# Fitting a nanobody to an actinomycete transcription initiation protein

The surface this nanobody covers, on a transcription initiation protein from Actinomycetes, is formed by two helical stretches with neighbouring strand and loop residues. It is rich in glutamate and aspartate, with arginine and lysine alongside.

The target, which may be one domain of the protein: MRYMLLICVDDAVEVAPEERSAEPWVEEMQRRGVRRDGSRLRPGSDATTVRLQAGEVVLSDGPFAETKEQIAGYDVIECEDLDEAIEVASKHPVAKFGAIEVRPFWEE

The starting nanobody: QVQLVESGGGLVRTGGSLRLSCAASGSSFGYGSFKWYRQAPGLQREWIATIYRSGKNKYASSVEGRFTGSRENEETVYLYLNNLEPEDTAVYYCEVFPRGGVRLYWGQGTQVTVSS

Folding the sequences together gives this model.
């Protein structure tokens, strides 16, 4: 079963670079055959939000929602079940200072 | 509380074999997959195997073909270590996240020593 991990951070929280590095987690989860895809994303200040309103394209600078923690990356993982997905997410360094949303994919 | 007990470690010669066991207890909802890790002196802990309920296990490339995992039941898994090399010398740990659980559990480990 596939899960999306939304990696969320609050830019106001100061974290040493080595504490925020996900490279050891990425290497382990790829060796385990769990991590299928993933990338860092640029900050929410680089986002553009698009809506169609009354037949017109409406653009806003920034993310669609203003939240304390903003999406900074994602991973796609394949696990046996939600319990394994939670175990995998709990080992990600961002779990200690940010948040990780585990969202199951629709499976066909 | 969930408890994990690893056993079956020991001293063997190069080319020898061992069977490690991991027995879990204390979960009312059972256990999902079990993971095997090892830690050699002075090195970081290394994932080496995942033992799934399906039996479609996964192995680190460093041990694939030499190590084989099996699941006896909901609470007990084995790791068969074959063609052991001195580089396999480590403390071997079992880890589980119980079904419906809120934390990881791992045991005290079992020592494997491979002599030349």
């Amino acid at each position: 079963m596939r899960y999306m991990l939304l990696i969320c951070v609050d830019d106001a929280v100061e974290v040493a670079p080595e504490e925020r590095s996900a490279e050891p987690w990425v290497e382990e989860m790829q060796r385990r055959g769990v991590r299928r895809d993933g990338s860092r994303l640029r900050p929410g200040s680089d986002a553009t939000t698009v809506r169609l309103q009354a037949g017109e394209v409406v653009l806003s600078d920034g993310p669609f929602a203003e939240t304390k923690e903003q999406i900074a990356g994602y991973d796609v993982i394949e696990c046996e079940d939600l319990d394994e997905a939670i175990e995998v997410a709990s080992k990600h360094p961002v779990a200690k200072f940010g948040a990780i949303e585990v969202r199951p994919f629709w499976e066909e | 509380q969930v408890q994990l007990v690893e056993s079956g470690g020991g001293l063997v010669r190069t080319g020898g074999s061992l069977r490690l066991s991991c027995a879990a207890s204390g979960s009312s909802f059972g256990y999902g997959s079990f993971k095997w890790y090892r830690q050699a002196p002075g090195l970081q802990r290394e994932w080496i195997a995942t033992i799934y309920r399906s039996g479609k296990n996964k192995y680190a490339s460093s041990v694939e073909g030499r190590f084989t995992g099996s699941r006896e039941n909901e609470e007990t898994v084995y790791l068969y270590l074959n063609n052991l090399e001195p580089e396999d010398t480590a403390v071997y740990y079992c880890e589980v996240f119980p079904r419906g659980g809120v934390r990881l559990y791992w045991g005290q480990g079992t020592q494997v020593t491979v002599s030349s």

All structures and outcomes here come from computation, not from binding experiments. Each trial mutates the current lead, meaning the best nanobody so far.

## Gly32Ser and Lys58Ala

What happens with serine at 32 in CDR1 and alanine at 58 in CDR2?

The nanobody is predicted to bind far worse. Gly32 has no consistent contact, while Lys58 hydrogen-bonds to the backbone of target Gly33. Alanine's side chain cannot do that, but the variant has no reliable placement, and neither mutation can be singled out.

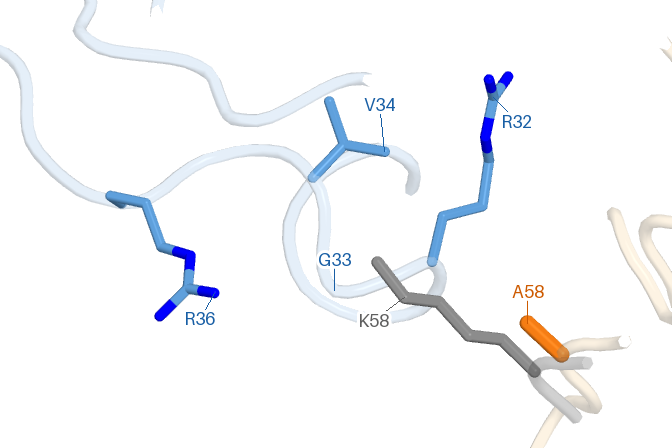
Lys58Ala near target Arg32, Gly33 and Arg36, with the old side chain gray, the new one orange and target residues blue. Dashes in these pictures mark polar contacts in a single prediction; a bond that most other predictions lack is treated as absent in the text.

## Lys58Arg

Can arginine stand in for Lys58?

Predicted binding is about the same, and lysine stays. Arginine keeps the hydrogen bond to target Gly33, rests against that residue and also bonds to the backbone of target Arg32. Both side chains sit near the target's positive Arg36, and the added contacts bring no evident benefit.

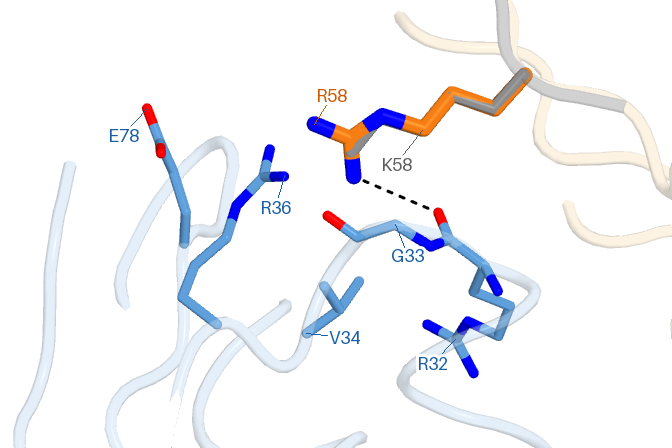
Lys58Arg beside target Arg32, Gly33 and Arg36.

## Gly101Ile and Leu104Val

How does CDR3 take isoleucine at 101 and valine at 104?

This pair is predicted to bind worse. Gly101 only grazes target Asp83, while Leu104 lies against target Glu87 and Lys91. The new contacts are uncertain: valine may fall short, or isoleucine may restrict the loop.

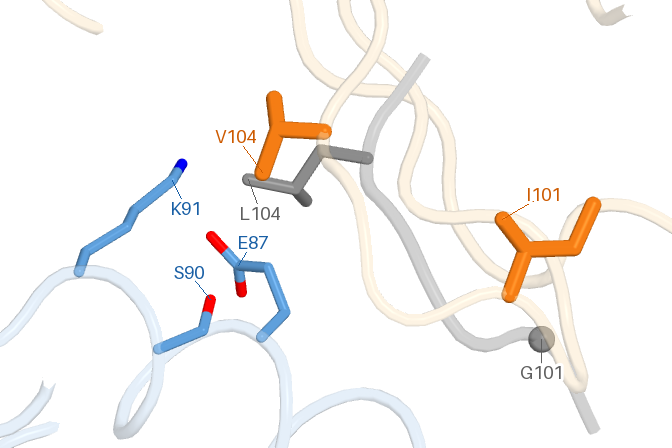
Leu104Val and Gly101Ile with target Glu87, Ser90 and Lys91.

## Glu95Asp

What if Glu95 is shortened to aspartate?

The prediction is worse binding. Glu95 forms a salt bridge with target Lys91 despite lying near target Glu87. Aspartate has the same charge with one carbon less, so reach probably matters, although the variant cannot be placed with confidence.

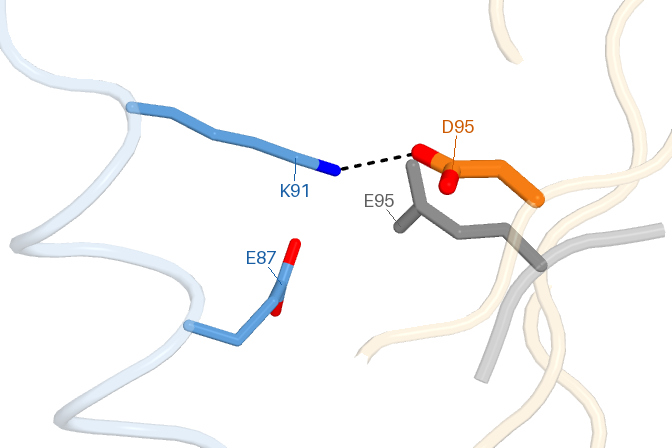
Glu95Asp near target Glu87 and Lys91.

## Tyr52Val and Phe97Lys

What comes of trading Tyr52 for valine and Phe97 for lysine?

Binding is predicted to be far worse. Tyr52 lies against target Glu80 and Glu84, hydrogen-bonding to the latter, and Phe97 covers target Asp83, Ile86 and Glu87. Losing both rings may remove too much packing, but no dependable structure shows this.

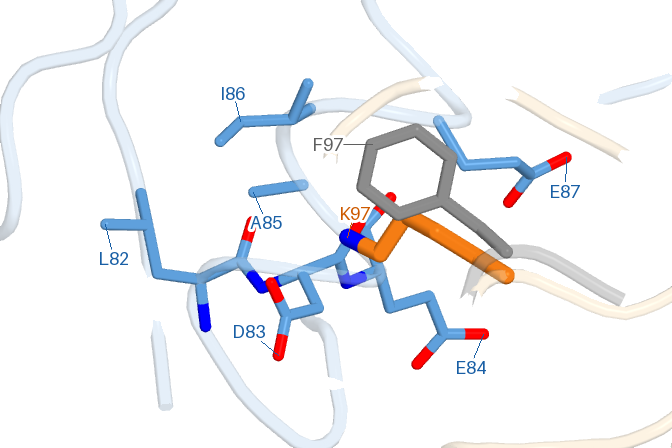
Phe97Lys, overlaid on the current lead's pose, with target Asp83, Ile86 and Glu87.

## Phe97Leu and Gly100Ser

How do leucine at 97 and serine at 100 fare?

They are predicted to make binding much worse. Leucine is hydrophobic but lacks the flat ring that meets the target helix. Serine might disturb the backbone hydrogen bond from Gly100 to target Asp83. With the variant's position unresolved, both remain possibilities.

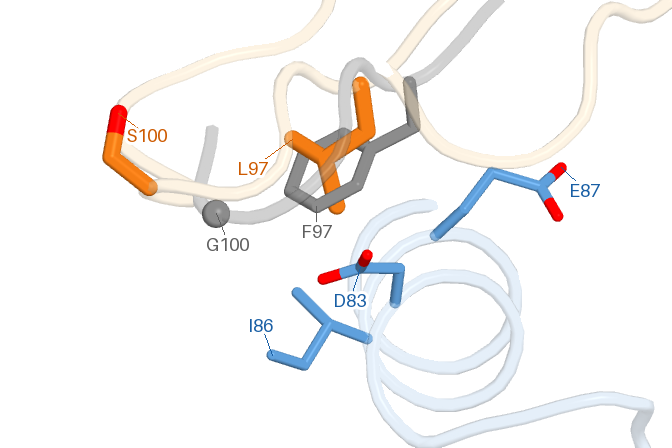
Phe97Leu and Gly100Ser beside target Asp83, Ile86 and Glu87.

## Gly32Tyr and Gly100Asn

What if Gly32 becomes tyrosine and Gly100 becomes asparagine?

The result is predicted to bind far worse. Of these glycines, only Gly100 makes a steady contact, with target Asp83. Larger residues could crowd or reshape either loop, though no trustworthy arrangement emerges.

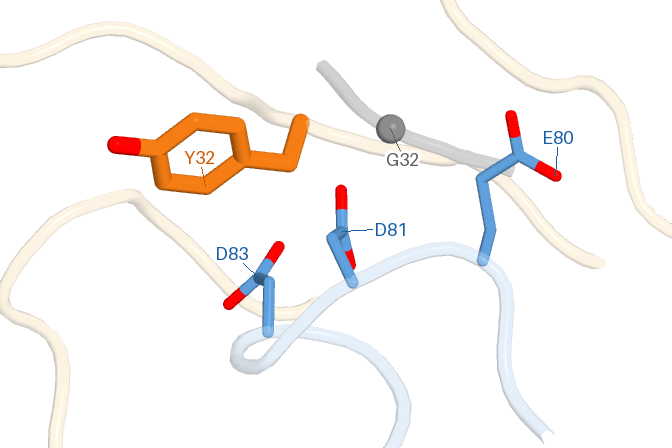
Gly32Tyr near target Glu80, Asp81 and Asp83.

## Gly100Asp

What does aspartate at 100 do on its own?

This variant is predicted to bind worse. The backbone hydrogen bond to target Asp83 disappears, and aspartate finds no lasting contact. The loop may need glycine's flexibility, and repulsion between the acids could add to the cost.

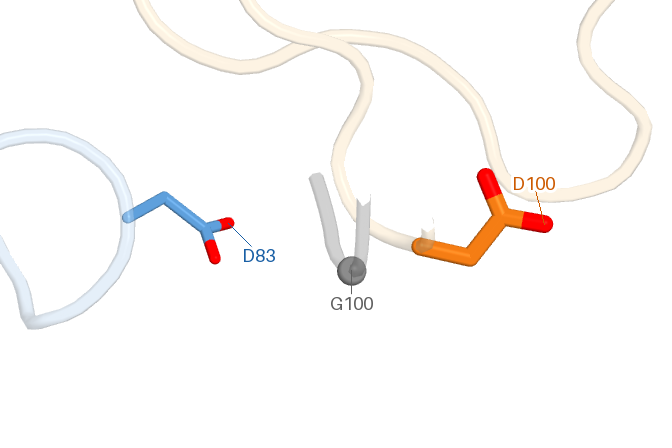
Gly100Asp with target Asp83.

## Phe97Thr and Pro98Leu

How does the loop respond to threonine at 97 and leucine at 98?

Far worse binding is predicted. Phe97 spans three target residues, whereas Pro98 merely brushes target Asp83. Removing a ring and a backbone constraint together may unsettle CDR3, but the new geometry is unclear.

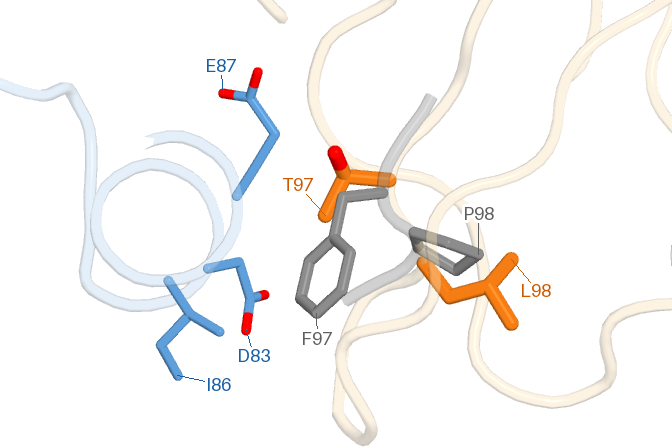
Phe97Thr and Pro98Leu near target Asp83, Ile86 and Glu87.

## Lys35Leu and Phe97Pro

What follows from leucine at 35 in CDR1 and proline at 97?

The design is predicted to bind better and becomes the current lead. Lys35 forms a salt bridge with target Glu87 but presses against the target's positive Arg32. Leucine simply rests on Glu87. Pro97 still touches target Asp83 and Glu87, though not Ile86. Binder Pro98 gains contact with Glu87 as Leu104 loses it, and Gly100 gives up its hydrogen bond. Less repulsion or a stiffer loop could explain the gain, but the mutations are not tested separately.

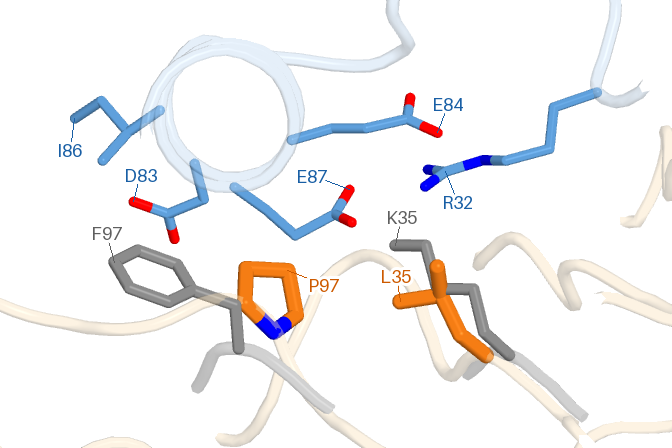
Lys35Leu and Phe97Pro with target Arg32, Asp83 and Glu87.

## Pro97His

Can histidine take the place of Pro97?

With histidine, the nanobody is predicted to bind worse. Both residues touch target Asp83 and Glu87, but contact with Glu87 shifts from binder Pro98 back to Leu104. This suggests that proline contributes through loop shape.

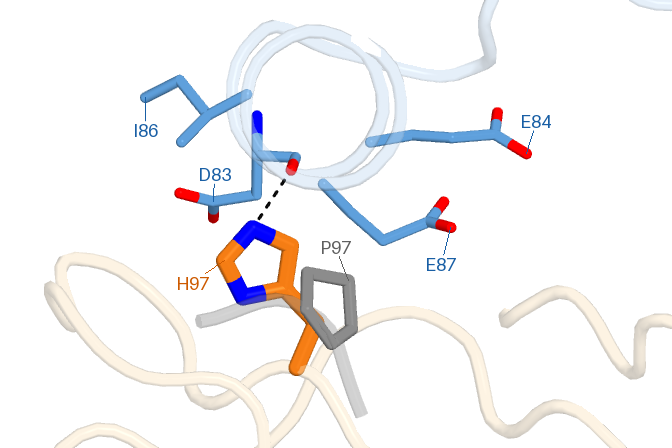
Pro97His beside target Asp83, Ile86 and Glu87.

## Ser54Tyr

What if Ser54 in CDR2 grows into tyrosine?

Predicted binding gets worse. Serine hydrogen-bonds to target Glu80, while tyrosine does so only through its backbone. The large ring may suit this spot less well than a small polar group.

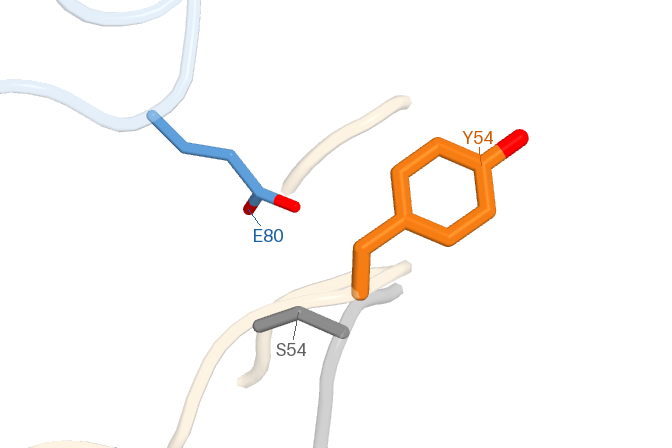
Ser54Tyr with target Glu80.

## Leu35Pro and Pro97Ile

How about proline at 35 and isoleucine at 97?

This combination is predicted to bind far worse. It replaces two residues that touch target Glu87, and no convincing complex results. Proline might distort the strand around 35, or isoleucine might loosen CDR3.

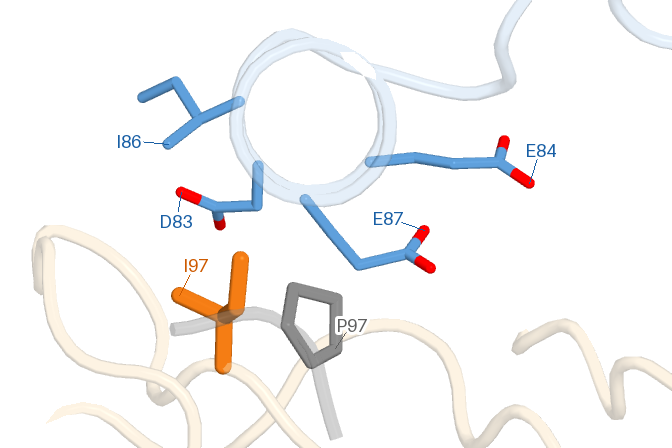
Pro97Ile near target Asp83, Ile86 and Glu87.

## Leu35Asn and Ser54Asn

What do asparagines at both 35 and 54 do?

They leave predicted binding essentially unchanged and are not carried forward. Asn35 hydrogen-bonds to target Glu87 in place of leucine's packing, while Asn54 loses serine's bond and scarcely reaches target Glu80. Both may be tolerated, or a gain may offset a loss.

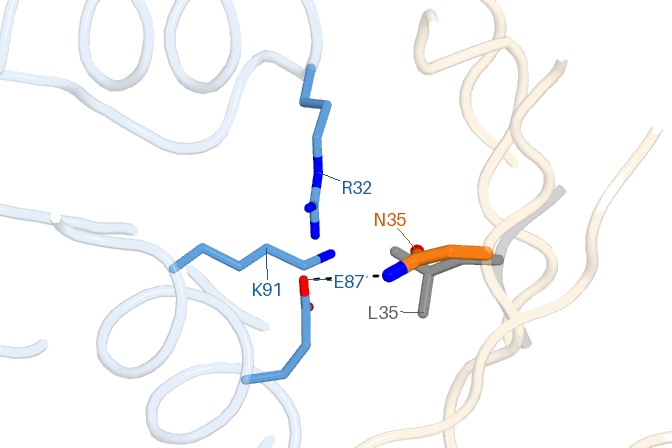
Leu35Asn with target Arg32, Glu87 and Lys91.

## Tyr52Arg

What happens when arginine replaces Tyr52?

The nanobody is predicted to bind better, making this the current lead. Arginine keeps contact with target Glu80 and turns the hydrogen bond with target Glu84 into a salt bridge. Binder Ser33 now touches and hydrogen-bonds to Glu84, and the backbone of binder Arg53 bonds to Glu80. A long, positive side chain appears to suit this acidic patch.

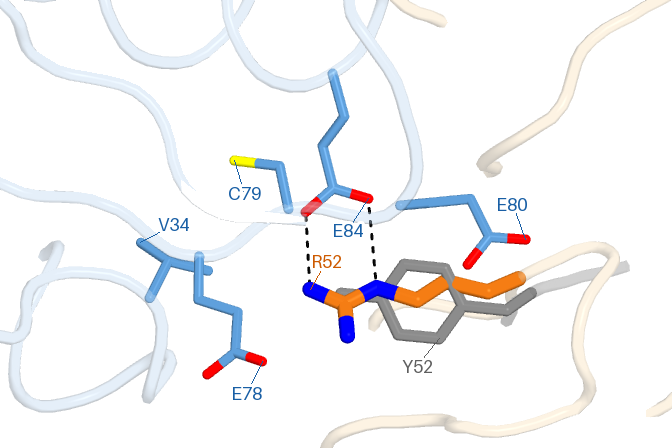
Tyr52Arg beside target Glu78, Glu80 and Glu84.

## Gly32Asp and Arg52His

How does the design do with aspartate at 32 and histidine at 52?

It is predicted to bind far worse. Gly32 skims target Glu80 and Asp81, whereas aspartate brings negative charge near target Asp81 and Asp83. Histidine touches target Glu80 and Glu84, but offers a hydrogen bond instead of the salt bridge. The contacts just gained by binder Ser33 and Arg53 vanish, although Lys56 and Lys58 find new ones. Poorer charge matching at either mutated position is a plausible cause.

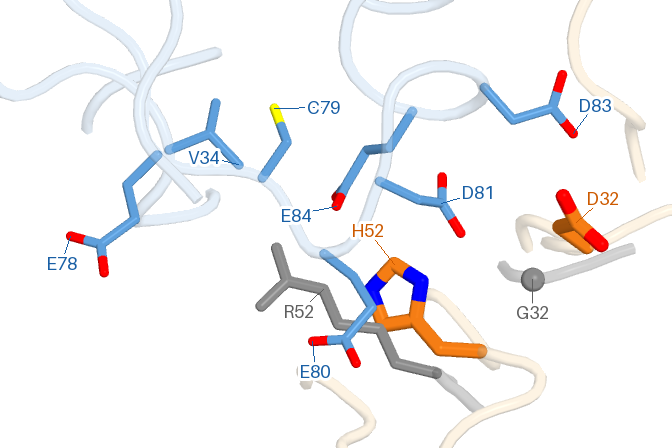
Arg52His and Gly32Asp with target Glu80, Asp81, Asp83 and Glu84.

## Lys35Leu, Tyr52Arg and Phe97Pro together

The best design carries these three mutations and is predicted to bind far better than the starting nanobody, with moderate confidence in its modelled interface.

Its sequence: QVQLVESGGGLVRTGGSLRLSCAASGSSFGYGSFLWYRQAPGLQREWIATIRRSGKNKYASSVEGRFTGSRENEETVYLYLNNLEPEDTAVYYCEVPPRGGVRLYWGQGTQVTVSS

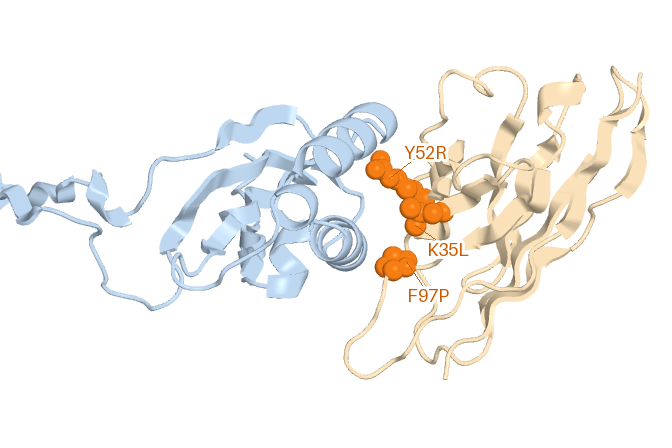
The final complex, with the target pale blue, the nanobody pale orange and the side chains from Lys35Leu, Tyr52Arg and Phe97Pro as orange spheres.

What does this target want from a binder?

The predictions favor arginine at binder position 52, facing target Glu80 and Glu84, supported by hydrogen bonds from Ser33, the Arg53 backbone and a small polar residue at 54. Along the target's Asp83 and Glu87, they favor proline at 97 paired with an uncharged residue such as leucine at 35. Binder Pro98 adds packing there, and Arg99 forms a salt bridge with Asp83. At 95, glutamate is preferred to aspartate, probably to reach target Lys91. Framework Tyr37 also bonds to that lysine, while Trp47 rests on target Arg32.

The predictions argue against tyrosine at 54, histidine at 97 and, in the starting design, aspartate at 100. Keeping binder Gly32 and avoiding proline at 35 also look prudent, though that evidence comes only from paired mutations.